Designing a nanobody against a metallo-beta-lactamase domain protein

How can a binder grip a surface where greasy side chains lie among charged ones and polar backbone groups? Covering the first kind is usually favorable, but the others need new partners when they lose their water. This is the problem posed by a site of strands, loops and helix on a metallo-beta-lactamase domain-containing protein from a Gammaproteobacteria bacterium.

The target sequence is: MFSGDTTTNDGLWNTLNNKPPFDMLIVEAAFSDADRELSIASRHYCPELLAADLLKLAHRPKIYLTHPKPGDEDTIFTECRAHLSGYDLHRLCAGDSFTL

The starting nanobody is: EVQLQASGGGFVQPGGSLRLSCAASGYTGDIDAIGWFRQAPGKEREFVSAISTDSSGITYYADSVKGRFTISRDNSKNTVYLQMNSLRAEDTATYYCAPFRLVGKFYLTPSYDYWGQGTQVTVSS

Modelled complex:
Amino acid sequence: MFSGDTTTNDGLWNTLNNKPPFDMLIVEAAFSDADRELSIASRHYCPELLAADLLKLAHRPKIYLTHPKPGDEDTIFTECRAHLSGYDLHRLCAGDSFTL
Amino acid sequence: EVQLQASGGGFVQPGGSLRLSCAASGYTGDIDAIGWFRQAPGKEREFVSAISTDSSGITYYADSVKGRFTISRDNSKNTVYLQMNSLRAEDTATYYCAPFRLVGKFYLTPSYDYWGQGTQVTVSS
């Protein structure tokens, strides 16, 4: 698990679970499960690794997935739904960026 | 504590345009993105668009509005805008803006109970 096997990561889940429920969560799911090694090396989620972390969350907010690798958008979303059945999943589209 | 105020709603015919404003006041250093949400009567509140507050200015859109709505930010005024074009009857809703905070790799909103007033958008012939 590339996001956490440290005391700091355990602190993150303890903190989130001890706070009142929150209604929405946005998270990057950048790679498909086929790209799991790249997901690990770059420290960006694939669906399997995202699901492993989200299972530690006691709350069930609406979850919005973003920043999929171009060309893999449908695959990543489908894999997320399979790993996270019963979760309220939504996907976001990237838009034009503005630097102000 | 940051405070966000949505404004700019109104009545418009299908195909028309409106620009919503979300003005931030108070301490904004803990905000990592600002998002627009909407709620039609009898429906759950849904995400519309968001923009990050850092220099990257990354934008996000729900599928239902992409290509029609544009989110932008004016850092000098601590204001986020939602330009809504090609409006449809199904866009009729109360529109809200809310902050996101980044915790680990997750952007989180406050509970709905802590959001301010919305602004009404009504699209009708």

All structures and outcomes here are computed predictions, with no experimental check. Residues are numbered sequentially along each chain, not by an antibody scheme. Each mutant is compared with the parent, the best design so far, and every change is in the binder.

Problem: What does S111Q do in CDR3?

Solution: The predicted effect is neutral, and the parent stays. Serine only grazes target P21 and D23. The longer glutamine rests against P21, to no evident benefit.

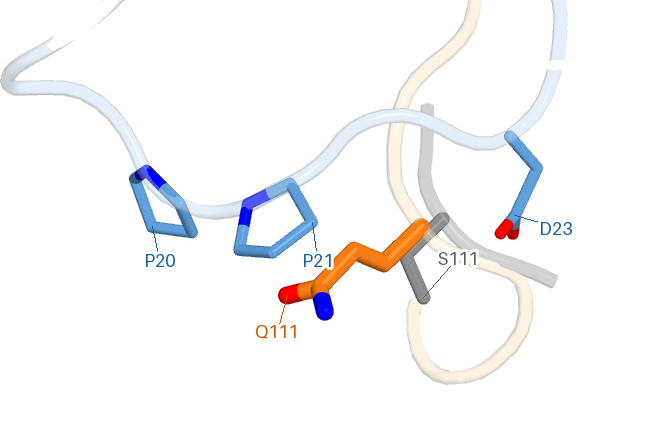
S111Q is shown near target P20, P21 and D23, with the old side chain gray, the new one orange and target residues blue. These views use one predicted model apiece and draw its polar contacts as dashes; the text goes by what most predictions agree on, which may be fewer bonds.

Problem: How does L108I + Y112F fare in CDR3?

Solution: This mutant is predicted to bind better and becomes the parent. I108 keeps leucine's contacts with target F22 and L25 and also reaches L16. F112 still lies against target D23 and adds a hydrogen bond to it from its backbone. Either change could be responsible.

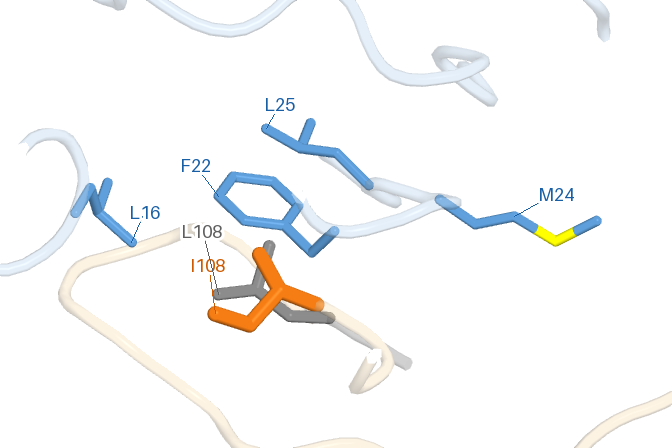
L108I is shown with target L16, F22, M24 and L25.

Problem: What comes of T59Y + F112L, in CDR2 and CDR3?

Solution: Predicted binding is about the same, so neither change is kept. Y59 retains the backbone hydrogen bond with target G95, adds packing on G95 and D96, and bonds to the D96 backbone. L112 keeps its bond to target D23 but loses the packing. The effects may cancel, or both may be small.

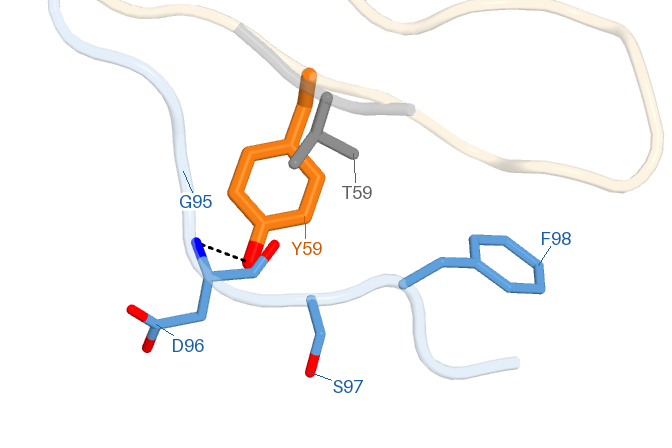
T59Y is shown with target G95, D96, S97 and F98.

Problem: What is the effect of I58T in CDR2?

Solution: The calculation has no preference, and the parent stands. Both side chains merely brush target H67, which suggests a peripheral position.

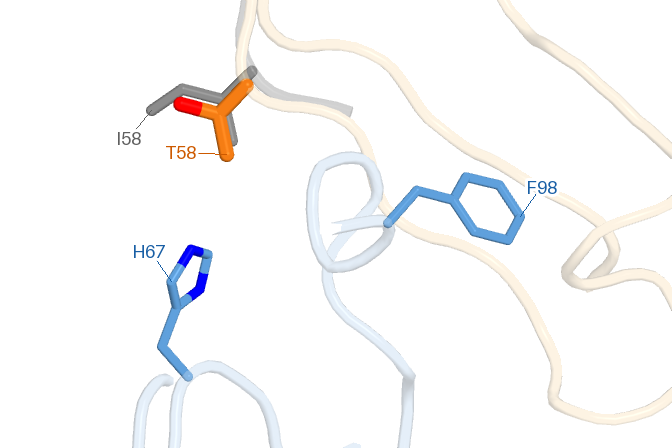
I58T is shown beside target H67 and F98.

Problem: How does the complex respond to T109L in CDR3?

Solution: The change is predicted to stabilize the complex and is carried forward. Like threonine, leucine lies against target M24 and pairs with its backbone, but the pairing now extends to D23. Nearby, binder F100 gains contact with M24 and binder S111 bonds to the backbone of target P21, while binder F112 lets go of D23. Leucine plausibly makes a better nonpolar partner for the methionine.

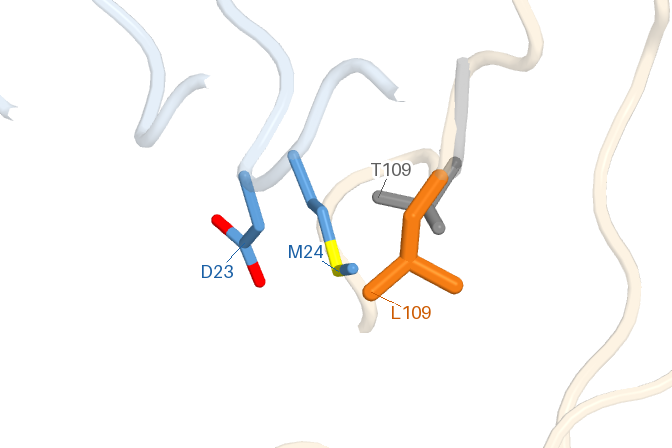
T109L is shown with target D23 and M24.

Problem: What follows from S56R + I108L, in CDR2 and CDR3?

Solution: Predicted binding hardly moves, and the parent is retained. R56 loses serine's faint touch on target F98, and L108 gives up target L16 while keeping F22 and L25. That L16 contact therefore seems dispensable here.

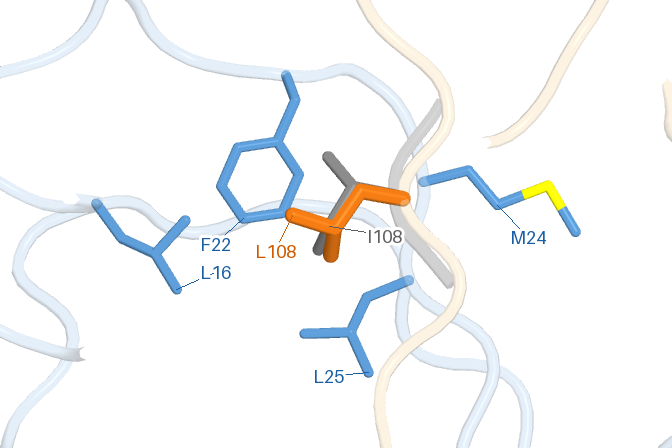
I108L is shown with target L16, F22, M24 and L25.

Problem: What happens with F100Q in CDR3?

Solution: It is strongly disfavored by the calculation and is dropped. In the parent, F100 covers target M24 and I26. The mutant cannot be placed reliably on the target, so its contacts are unknown, but a polar amide is probably a poor match for that greasy pair.

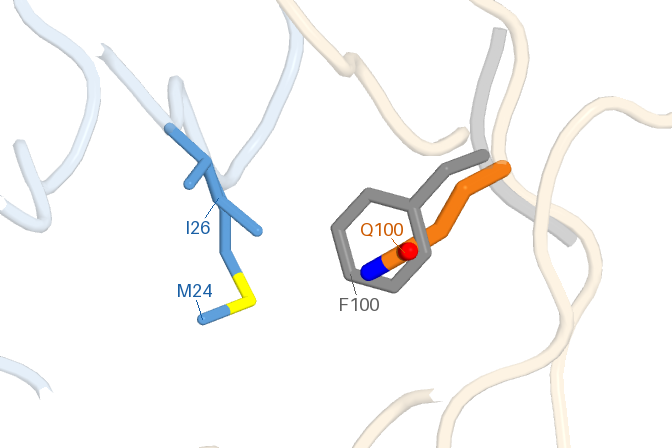
F100Q is shown with target M24 and I26.

Problem: How does F100Y + F106L in CDR3 compare with the parent?

Solution: It is predicted to bind far worse and is discarded. The parent's F100 contacts target M24 and I26, and its F106 contacts target W13, L25, V27, Y45 and L54. No dependable arrangement emerges for the mutant. Burying the tyrosine hydroxyl could be costly, but the two changes cannot be separated.

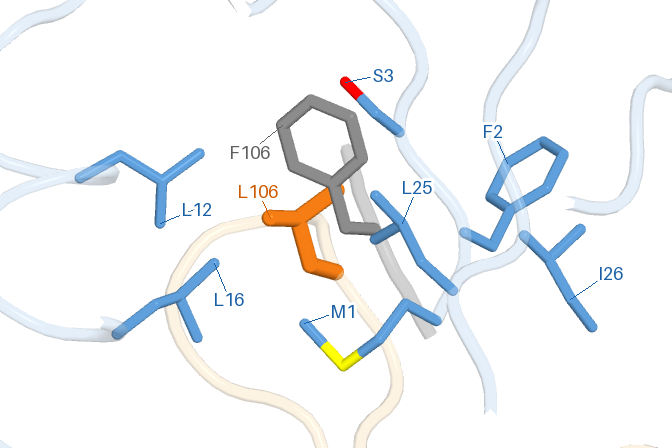
F106L is shown with target residues including L12, L16, L25 and I26.

Problem: What does S56T do in CDR2?

Solution: The calculation sees little difference, and serine stays. Its marginal contact with target F98 disappears with threonine, apparently at no cost.

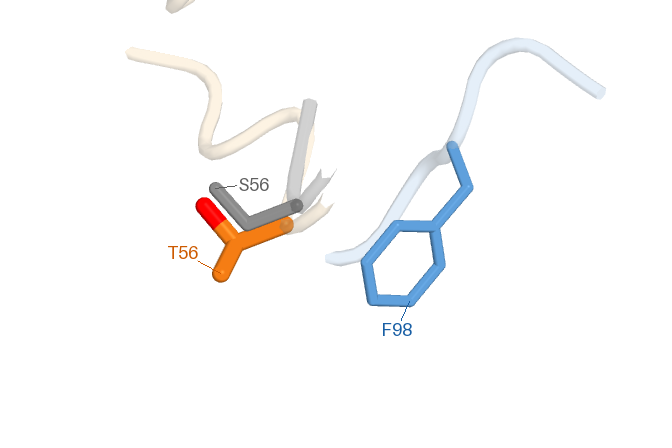
S56T is shown near target F98.

Problem: What is the result of S55G + K105H + L109S + F112Y, across CDR2 and CDR3?

Solution: The combination is predicted to weaken binding and is not kept. Position 55 has no lasting target contact either way. H105 trades a hydrogen bond to the backbone of target R43 for packing on F2 and Y45, and Y112 engages target D23 and M24. S109 keeps the backbone pairing but no longer packs against M24, and neither does binder F47. That loss is a plausible cause, though no single change is isolated.

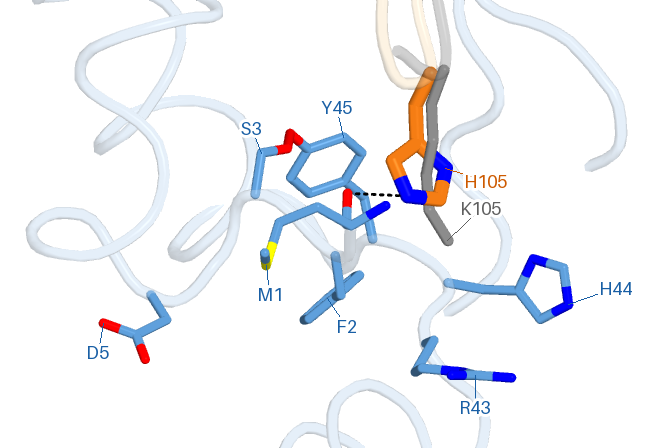
K105H is shown with target residues including F2, R43 and Y45.

Problem: How does F106V fare in CDR3?

Solution: The predicted effect is positive, making this the new parent. Valine keeps target L25 and V27, gives up W13, Y45 and L54, and picks up L12. Binder V103 now reaches target T15, and binder Y107 packs against target I26. A compact, beta-branched residue suits an extended backbone and may let the loop settle closer to the target.

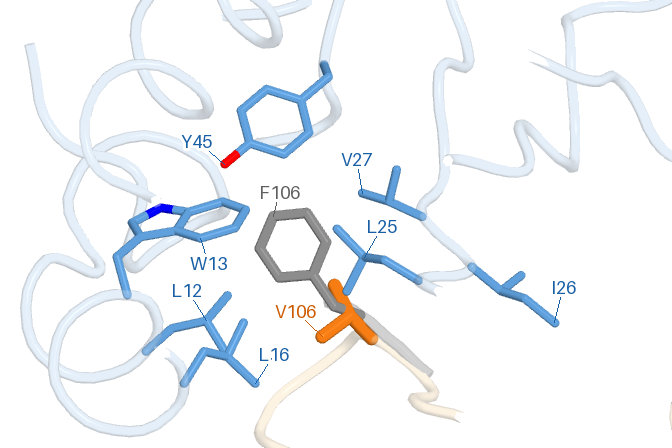
F106V is shown with target residues including L12, W13, L25 and V27.

Problem: What comes of V103W in CDR3?

Solution: It is predicted to destabilize the complex greatly, so valine remains. Valine sits against L12, T15 and L16 on the target helix. Tryptophan leaves L12 and adds F2 and K19, while binder I108 loses its own contact with K19. The ring is probably too bulky to sit where valine does.

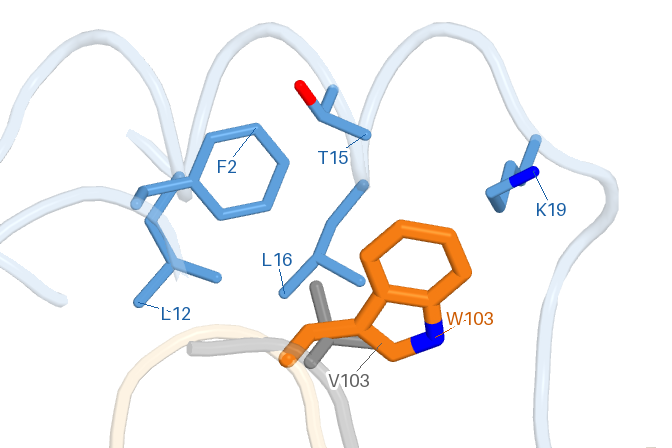
V103W is shown with target F2, L12, T15, L16 and K19.

Problem: What is the effect of Y107N in CDR3?

Solution: The mutant is predicted to bind much worse and is set aside. Both residues touch target I26 and pair with its backbone, so the local contacts do not explain the drop. Elsewhere, binder F47, Y60 and S111 lose contacts with target M24, T66 and P21, respectively. This suggests a wider shift that new bonds to target D23 fail to offset.

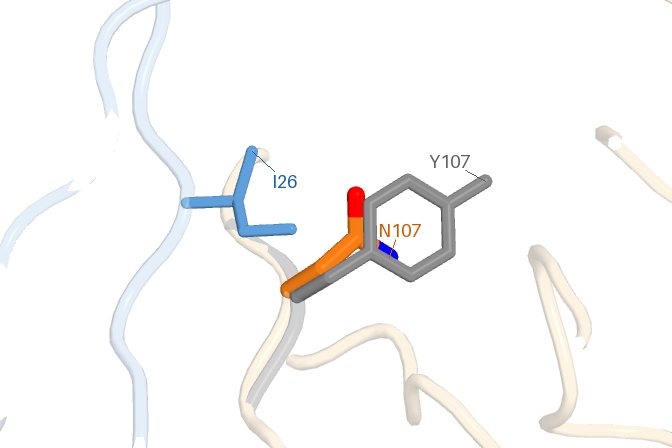
Y107N is shown with target I26.

Problem: What happens with L109F in CDR3?

Solution: The predicted effect is strongly negative, and leucine stays. Phenylalanine preserves the backbone pairing and lies against target D23 as well as M24, but binder S111 loses its hydrogen bonds to target P21 and D23. The larger ring may displace the adjoining stretch of loop.

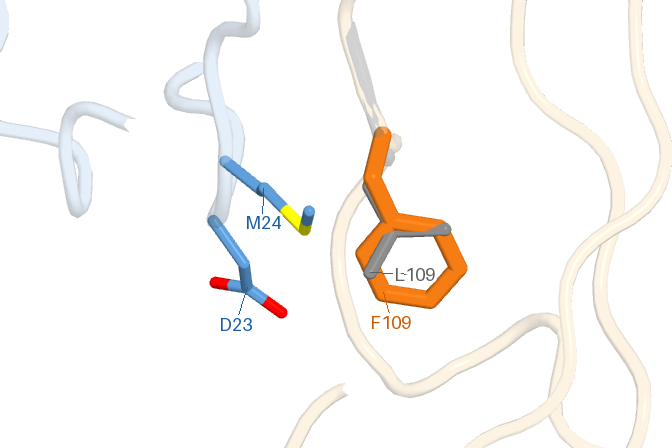
L109F is shown with target D23 and M24.

Problem: How does L109T, which restores the starting residue, compare?

Solution: It is predicted to weaken binding sharply, and the parent is unchanged. Threonine keeps the backbone pairing and the contact with target M24, yet binder S111 again loses its bonds to P21 and D23. Leucine's size and shape seem to matter, since both smaller and larger residues fare worse.

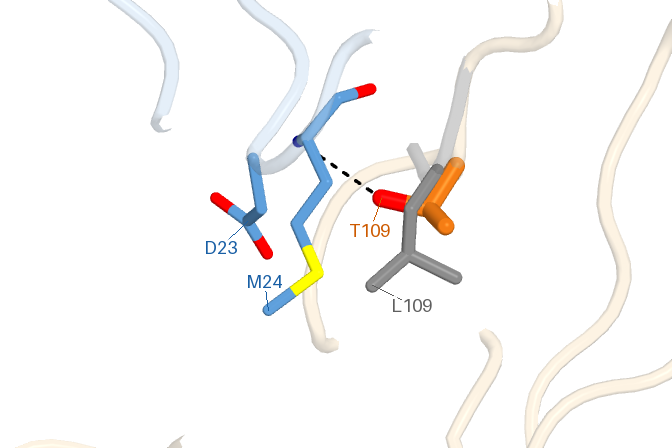
L109T is shown with target D23 and M24.

Problem: What follows from A33M + F100L + R101Y + K105T, in CDR1 and CDR3?

Solution: The mutant is favored by the calculation and becomes the parent. Positions 33 and 101 make no persistent target contact before or after. L100 only skims target M24 and I26, which phenylalanine covers, and position 105 swaps a glancing contact with target R43 for one with L12. Binder L109 adds packing on target D23, while binder E44 comes near the like-charged target D88. These contacts do not explain the gain, and no one change can take the credit.

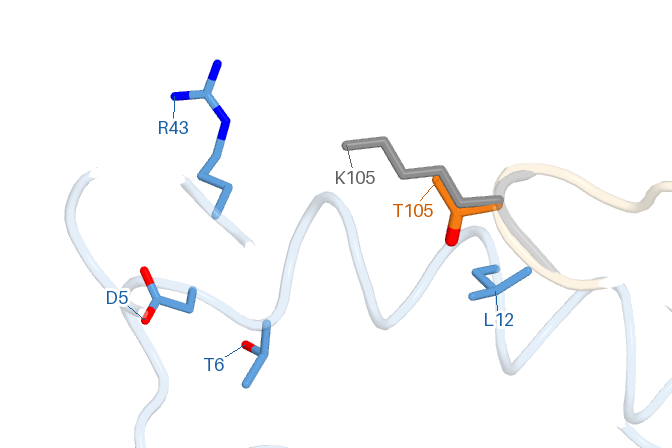
K105T is shown with target D5, T6, L12 and R43.

This last mutant is the best overall and is predicted to bind far better than the starting nanobody. It carries A33M + F100L + R101Y + K105T + F106V + L108I + T109L + Y112F.

Its sequence is: EVQLQASGGGFVQPGGSLRLSCAASGYTGDIDMIGWFRQAPGKEREFVSAISTDSSGITYYADSVKGRFTISRDNSKNTVYLQMNSLRAEDTATYYCAPLYLVGTVYILPSFDYWGQGTQVTVSS

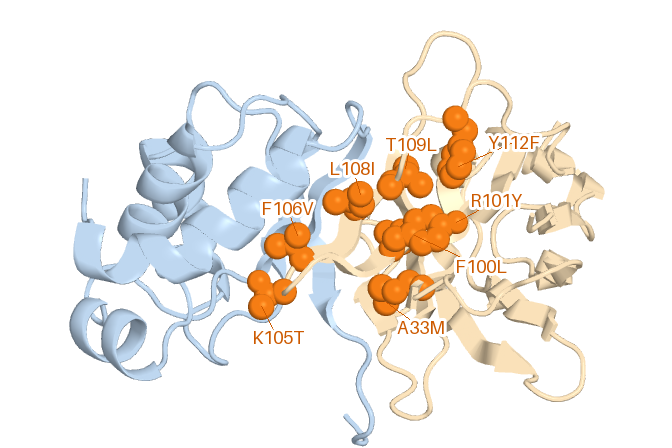
The final complex is shown with the target pale blue, the binder pale orange and the side chains that differ from the start as orange spheres.

What, then, does this target want? The predictions favor backbone pairing supported by well-fitted nonpolar side chains. In CDR3, binder Y107 pairs with target I26, and binder L109 with target D23 and M24, while binder S111 bonds to target P21 and D23. Tyrosine is preferred to asparagine at 107, and leucine is the best residue tried at 109. Compact valines suit binder positions 103 and 106, facing the target helix and strand, and either isoleucine or leucine appears to serve at 108.

Outside CDR3, binder T59 and Y61 pair with the backbone of target G95 and C93. The binder's aromatic F37, F47 and Y60 together cover target M24, Y64, T66 and L92, and its E44 forms a salt bridge with target K62, although no mutant tests these framework residues. Binder positions 56 and 58 seem to matter little.

The predictions argue against glutamine at binder position 100, tryptophan at 103, and either phenylalanine or a small polar residue at 109. On this surface, they favor a side chain that fits without disturbing its neighbors over one that simply touches more of the target.